Changes to a minibinder against a PLAT domain-containing protein

The target is a PLAT domain-containing protein from Humisphaera borealis.

Target sequence: MSSPIVPTPQDARLLLQDTVTKTATFNSTALDLGAGYAPGGPGRRMTALVAVVSRDTDDGNEAYTFTLQESSDNATFAACGVGTVAVSTGVTVVRGVSTKRYIRLVLTTSGTTPSITYKAWLNPLP

Starting binder sequence: QHLPYSNEDVKEFAYNTILLLYEEKEAEKIFKKFSKYLDKNYKVSIYDEDEFYRLTFKILREVFKKLGLKGNFNFQ

Predicted complex (target, then binder):
């Protein structure tokens, strides 16, 4: 059985958050994957790529953490991976493992007058 | 899957990362240069997922530097 020589189709990526500026903790609109994945099993790896366009570090105490959350009903969400601190502008990898239908990206801010501009999508697993 | 990550896996992840930063036409141009650079300079065989992400971002930084493009790629 042969695999494609080229990378996966561009349309395989799933938008978690289009470019937005936030100054406080923020939950994205959930991405509906259409169905759960093997309920009762170990789950599938979920990788999100977050492009941090800019972030405010004026006071030196600001922190920006991205966490993937999962839900079966789009109402009650739980983290499905360890939060990832965005340490600079650029692209950051956020990971999780999920069996659930809905996935969202949660930004947690702390420190004085936080402000961050970012976009993110769910990357198909290799 | 027990097979190690390969050059093709690096290409797939890198392409999606480049598409996050650039529109499709420009992303394809950058990706072609990335692919040639990768195949010329690396023969990837990595079992560890963290090492895979770290190496892919390292190579992305190398290629972006060669192309005069700005980009930070962060993996702890």
């Amino acid at each position: 059985m042969s695999s494609p020589i080229v990378p996966t189709p561009q349309d395989a990526r799933l938008l978690l958050q289009d470019t937005v500026t936030k100054t406080a903790t923020f939950n994205s609109t959930a991405l509906d994957l259409g169905a759960g994945y093997a309920p009762g099993g170990p789950g599938r790896r979920m990788t999100a790529l977050v492009a941090v366009v800019s972030r405010d570090t004026d006071d030196g105490n600001e922190a920006y953490t991205f966490t993937l959350q999962e839900s079966s009903d789009n109402a009650t969400f739980a983290a499905c991976g360890v939060g990832t601190v965005a340490v600079s502008t650029g692209v950051t990898v956020v990971r999780g493992v999920s069996t659930k239908r809905y996935i969202r990206l949660v930004l947690t801010t702390s420190g004085t007058t936080p402000s961050i501009t970012y976009k993110a999508w769910l990357n198909p697993l290799p | 899957q027990h097979l190690p990550y390969s050059n093709e896996d690096v290409k797939e992840f890198a392409y999606n990362t480049i598409l996050l930063l650039y529109e499709e036409k420009e992303a394809e141009k950058i990706f072609k240069k990335f692919s040639k650079y990768l195949d010329k300079n690396y023969k990837v065989s990595i079992y560890d997922e963290d090492e895979f992400y770290r190496l892919t971002f390292k190579i992305l930084r190398e290629v972006f530097k060669k192309l005069g493009l700005k980009g930070n790629f962060n993996f702890q």

All structures and outcomes here are predictions from a structural model, and none has been verified by experiment.

1. Leu19Ser, in the binder's first helix, is predicted to improve binding. Leucine and serine both touch target Trp121, so the contacts leave the gain unexplained, though a large hydrophobic side chain seems unnecessary here. This design becomes the running best.

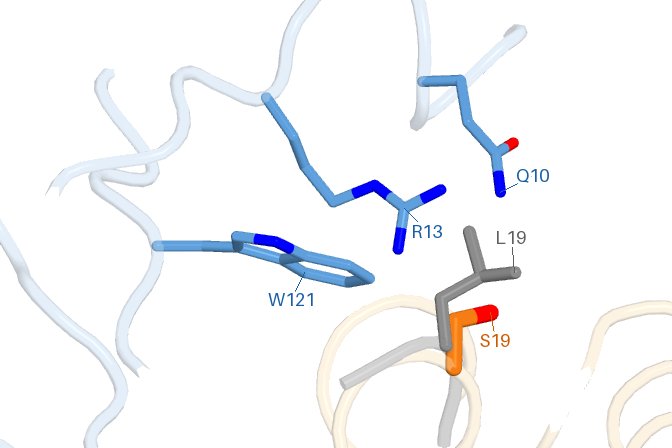
Leu19Ser near target Gln10, Arg13 and Trp121, with the old side chain gray, the new one orange and target residues blue. In every panel, a dashed line is a polar contact in that particular model; only those that persist from model to model count as bonds in the text.

2. Asp50Gln and Phe73Ile together are predicted to impair binding severely. Asp50, in the third helix, forms a salt bridge with target Arg95, and Phe73, in the binder's strand, rests against target Val91. The altered binder cannot be placed reliably. Losing either the charge or the aromatic ring could be responsible.

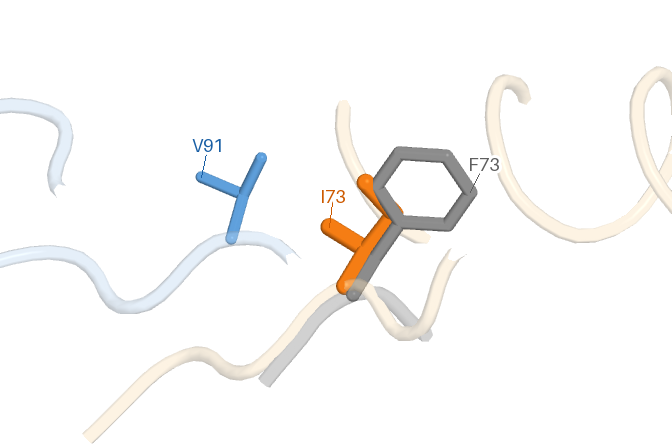
Phe73Ile with target Val91.

3. With Ser19Ala, Leu20Asp and Phe73Tyr, predicted binding is greatly impaired. No dependable complex emerges. Leu20 lies against a largely nonpolar patch that includes target Leu49, Ala51 and Trp121. Burying a carboxylate there would be costly, but the other two changes may contribute.

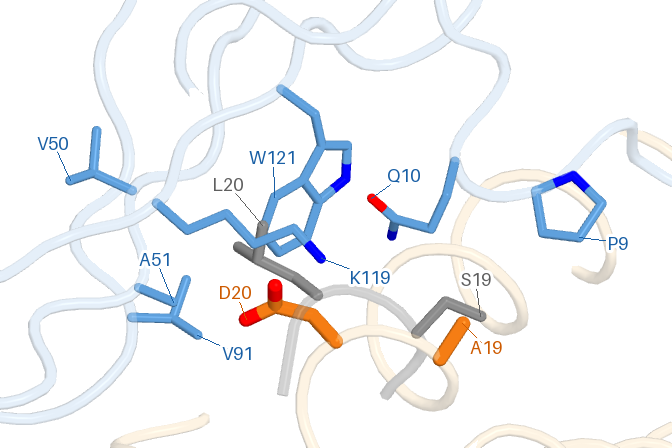
Leu20Asp and Ser19Ala with target Val50, Ala51, Lys119 and Trp121.

4. Glu8Ala and Glu12Val, both in the first helix, are predicted to impair binding. Glu8 grazes target Ile5 and Glu12 meets target Leu125, while neither replacement keeps a lasting contact. The shorter side chains may lack the reach, and binder Tyr53 now touches Leu125 instead.

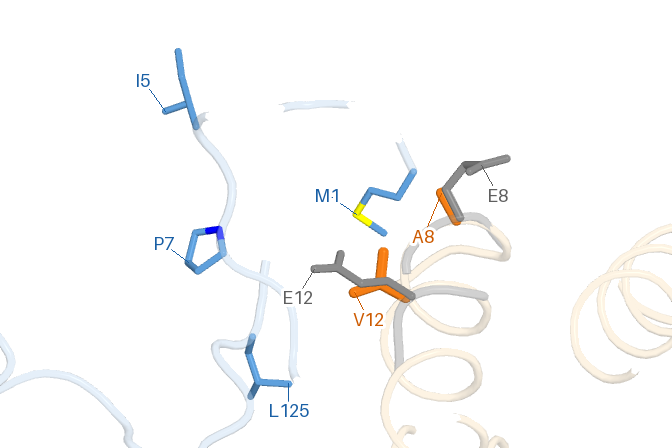
Glu12Val and Glu8Ala with target Met1, Ile5, Pro7 and Leu125.

5. On its own, Leu20Met is predicted to impair binding. Methionine keeps target Leu49, Ala51 and Trp121 and hydrogen bonds to target Lys119 through the backbone, but gives up target Val50 and Ala120. Binder Ser19 also leaves Trp121. In this pose, branched leucine seems to fill the patch better.

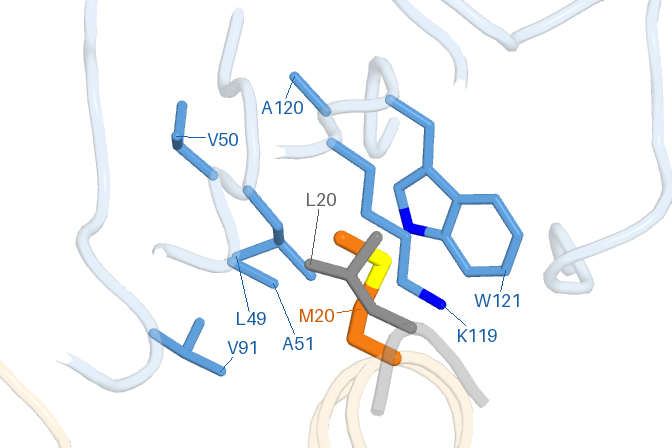
Leu20Met with target Leu49, Val50, Ala51, Ala120 and Trp121.

6. Combining Leu20Met, Tyr22Phe and Gly71Trp is predicted to improve binding. Where loop residue Gly71 has no stable contact, tryptophan spreads its ring over target Ala51, Val53 and Gly90. The binder shifts, and Met20 sits against target Leu15 and Trp121. Position 22 stays out of the interface. Since methionine alone is unfavorable, Trp71 is the likeliest source of the gain, although it is not tested separately. All three changes enter the running best.

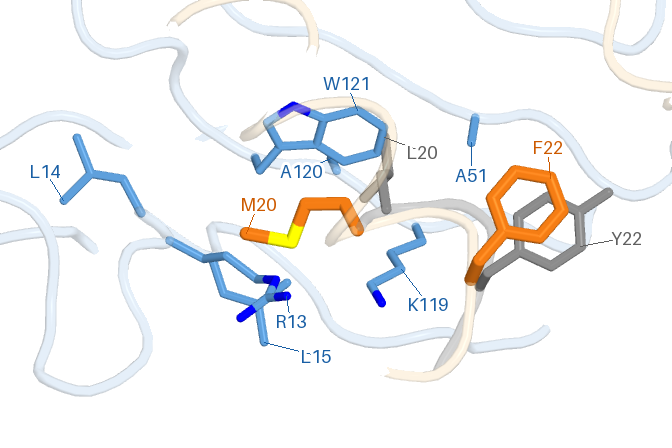
Leu20Met and Tyr22Phe with target Leu14, Leu15, Lys119 and Trp121.

7. The pair Phe13Tyr and Met20Leu is predicted to impair binding sharply. In the first helix, Phe13 touches target Leu49 and Asn123; tyrosine trades Leu49 for a hydrogen bond to target Thr47. Leu20 returns to Leu49, losing target Leu15 and the backbone bond to target Lys119, and the pose moves. The hydroxyl may be a poor exchange for nonpolar contact, or leucine may fit less well with Trp71 present.

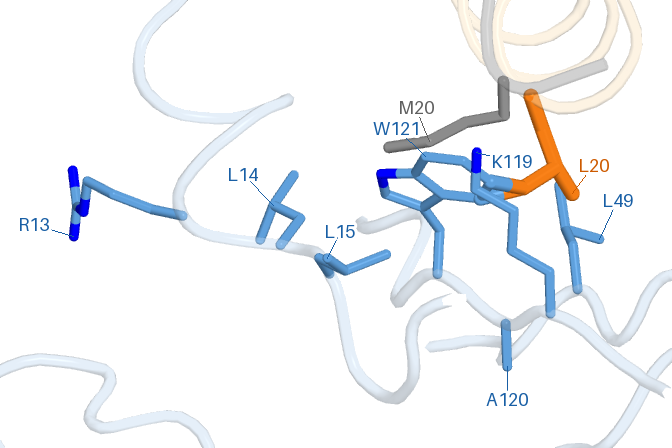
Met20Leu with target Leu15, Leu49, Lys119 and Trp121.

8. For Glu12Phe with Met20Val, the prediction is heavily impaired binding. The binder's position on the target becomes uncertain. Glu12 only skims target Ile5 and Pro126, whereas Met20 extends to target Leu15 and Trp121. Valine may be too short for that role, though the bulky Phe12 could also interfere.

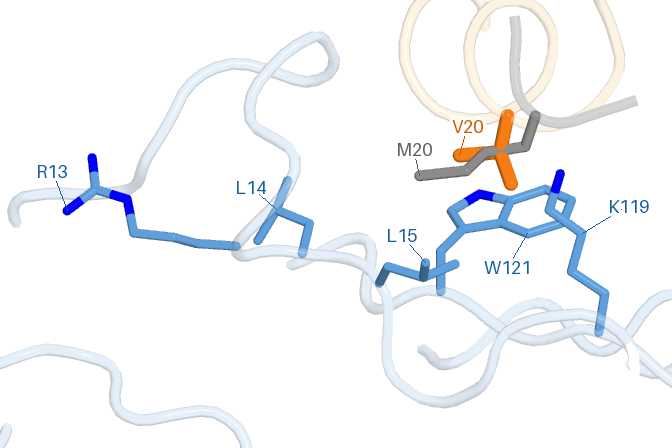
Met20Val with target Leu14, Leu15, Lys119 and Trp121.

9. Tyr53Leu and Asn74His are predicted to improve binding. In the third helix, leucine gives up tyrosine's hydrogen bond to target Thr47 but still touches Thr47 and target Arg95, and adds a nonpolar contact with target Leu125. In the strand, histidine retains asparagine's hydrogen bonds to target Ser88, Thr89 and Val91, lies against target Gly90 and extends the backbone pairing to target Val93. The pose adjusts, bringing binder Phe13 to Thr47 and Leu125. Either change could account for the gain, and both join the running best.

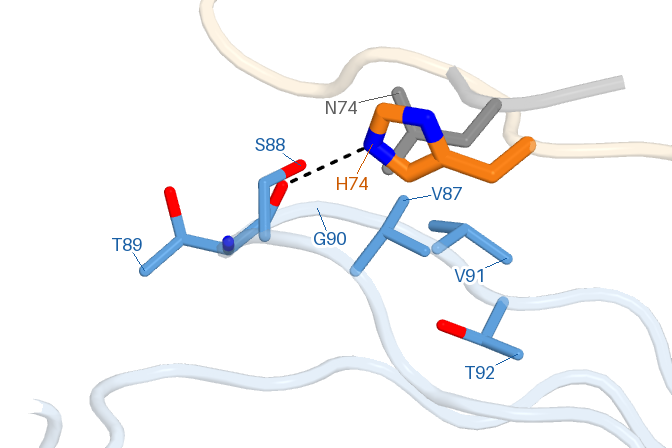
Asn74His with target Ser88, Thr89, Gly90 and Val91.

10. Changing both strand residues in Asn72Tyr and Phe73Tyr is predicted to impair binding greatly. Tyr73 still touches target Val91, but Tyr72 loses the backbone hydrogen bond that Asn72 makes to it. As the binder shifts, its His74 also loses bonds to target Ser88 and Val93. Disturbed strand pairing is a plausible cause.

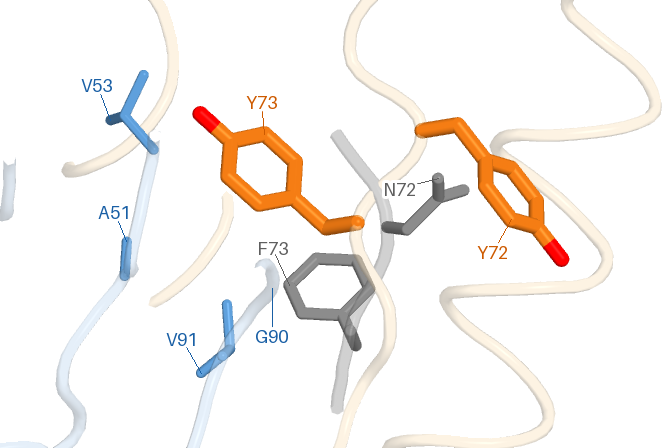
Phe73Tyr and Asn72Tyr with target Ala51, Val53, Gly90 and Val91, the old binder superimposed on the new pose.

11. Glu23Val, Phe73Val and His74Met together are predicted to impair binding. Loop position 23 has no persistent contact either way. The smaller Val73 only brushes target Gly90 and Val91. Met74 keeps the backbone bond to Val91 but loses those to target Ser88, Thr89 and Val93. The pose shifts, and the strand probably suffers from having both less bulk and fewer polar groups.

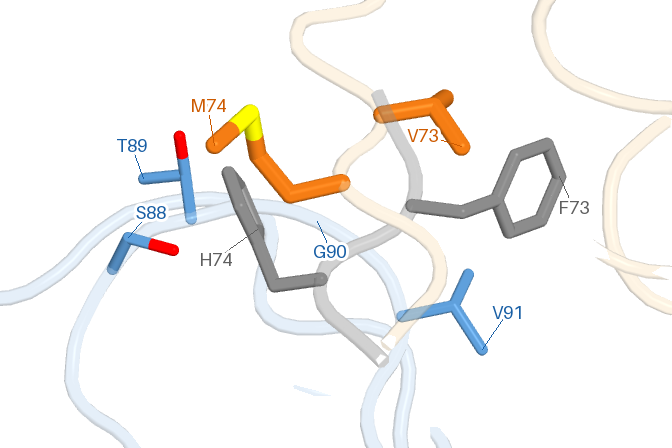
His74Met and Phe73Val with target Ser88, Thr89, Gly90 and Val91, the old binder overlaid on the new pose.

12. Met20Val alone is predicted to impair binding severely. Methionine now spans target Leu14, Trp121 and Asn123, while valine reaches only Trp121. This supports a need for length at position 20, and valine's branching close to the backbone is also generally unfavorable in a helix.

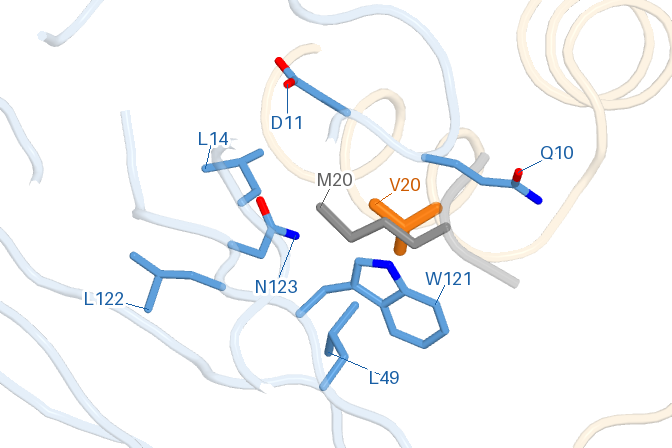
Met20Val with target Leu14, Trp121 and Asn123.

13. Predicted binding improves with Gln1Ser and Phe75Tyr. Position 1 stays clear of the target. Just past the binder's strand, Phe75 leans on target Val93 and Arg95; tyrosine keeps Val93 and hydrogen bonds to Arg95. That bond is the likelier explanation, as a hydroxyl suits a polar neighbor at the edge of a nonpolar patch. Binder Phe13 also regains target Leu49, though His74 loses its backbone bond to Val93. This design is the new running best.

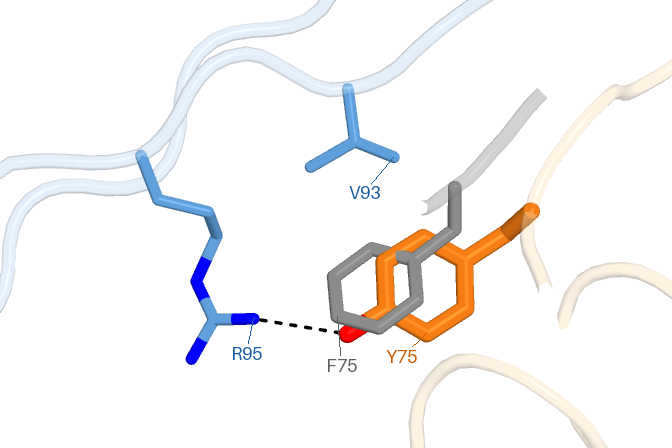
Phe75Tyr with target Val93 and Arg95.

14. Asp50Trp is predicted to impair binding by a wide margin. Tryptophan touches target Arg45, Arg95 and Val97, but the salt bridge to Arg95 disappears. Added surface apparently cannot replace a negative charge beside these arginines, which also fits the result of the design containing Gln50.

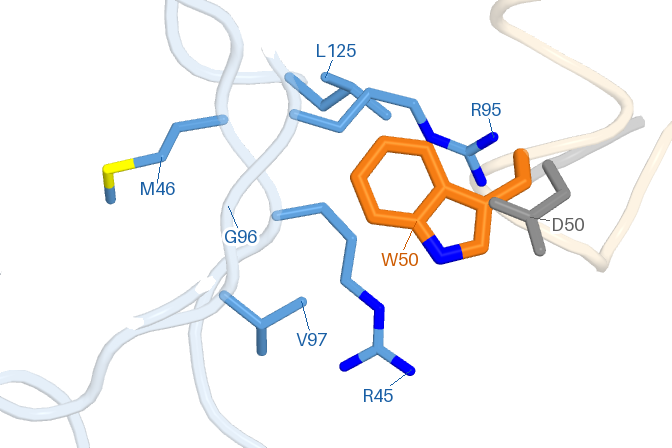
Asp50Trp with target Arg45, Arg95 and Val97, the old binder superimposed on the new pose.

15. Together, Met20Leu, Trp71Ala and Tyr75Phe are predicted to impair binding drastically. Leu20 moves back to target Leu49 and Ala51, leaving methionine's contacts with target Gln10, Asp11 and Leu14. Ala71 loses all of tryptophan's contacts, across target Ala51 to Val53, Gly90 and Val91. Phe75 cannot hydrogen bond to target Arg95. Each loss may contribute.

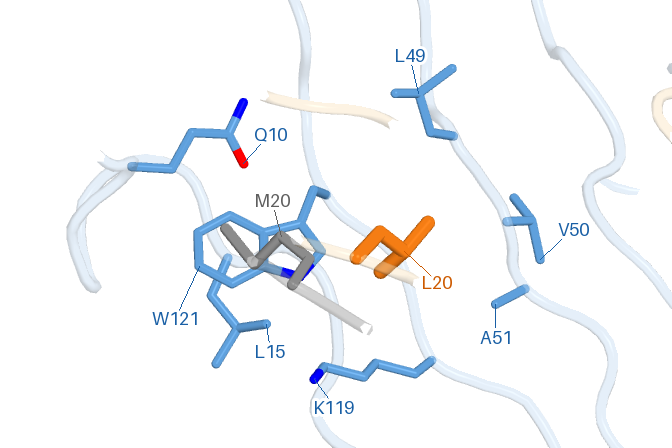
Met20Leu with target Gln10, Leu49, Ala51, Lys119 and Trp121.

16. Glu28Val with Phe57Tyr is predicted to impair binding strongly. In the second helix, valine loses glutamate's contact with target Pro7. In the third, Phe57 nestles among target Leu49, Val91 and Val93; tyrosine leaves Val91 and hydrogen bonds to target Thr47, while binder Phe13 loses Thr47 and Leu49. The hydroxyl may disrupt this nonpolar cluster, though its effect is not isolated.

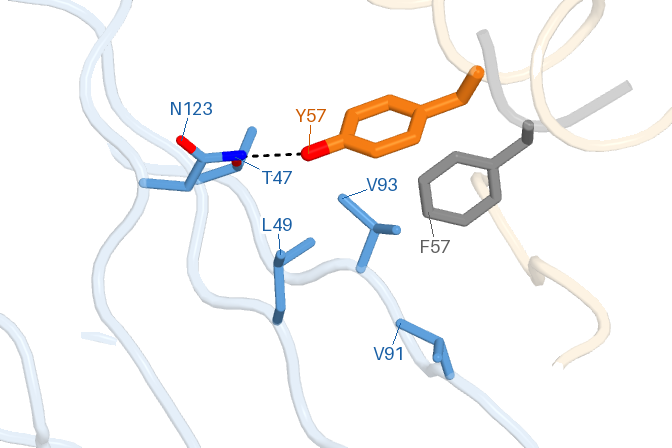
Phe57Tyr with target Thr47, Leu49, Val91 and Val93.

Design 13 is the best overall, with a confidently modelled interface and much better predicted binding than the start. It carries Gln1Ser, Leu19Ser, Leu20Met, Tyr22Phe, Tyr53Leu, Gly71Trp, Asn74His and Phe75Tyr.

Final binder sequence: SHLPYSNEDVKEFAYNTISMLFEEKEAEKIFKKFSKYLDKNYKVSIYDEDEFLRLTFKILREVFKKLGLKWNFHYQ

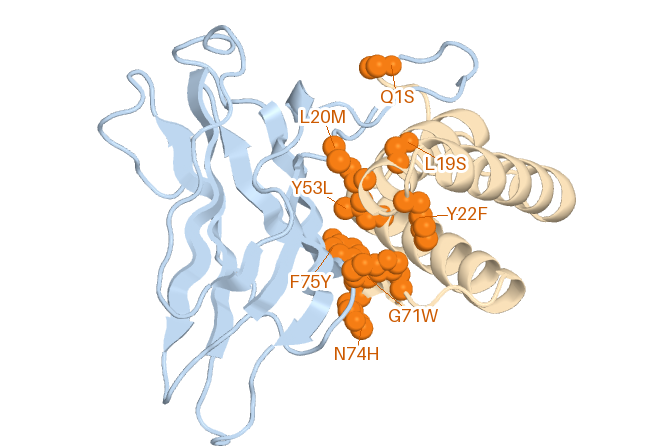
The final complex, with the target pale blue, the binder pale orange and side chains that differ from the start as orange spheres.

The predictions favor a binder that covers the target's exposed strands with nonpolar side chains: Phe13 and Phe57 around target Leu49, Phe73 on target Val91, a large ring at 71 over target Ala51 and Val53, and Leu53 against target Leu125. Position 20 needs a long hydrophobic side chain against target Trp121. Leucine is preferred there in the starting pose, while methionine belongs to the best designs containing Trp71.

Around this core, the predictions favor binder residues 72 and 74 pairing through the backbone with target Val91, and a hydrogen-bonding side chain such as His74 beside target Ser88 and Thr89. Target Arg95 is best met by a negative charge at 50, alongside binder Glu49 and the hydroxyl of Tyr75. A small serine suits position 19.

The clearest changes to avoid are valine at 20 and tryptophan in place of Asp50. Aspartate at 20, tyrosine at 13, 57 or 72, any tested replacement of Phe73, and loss of the glutamates at 8, 12 or 28 also look unfavorable, though each appears only in combination with other changes.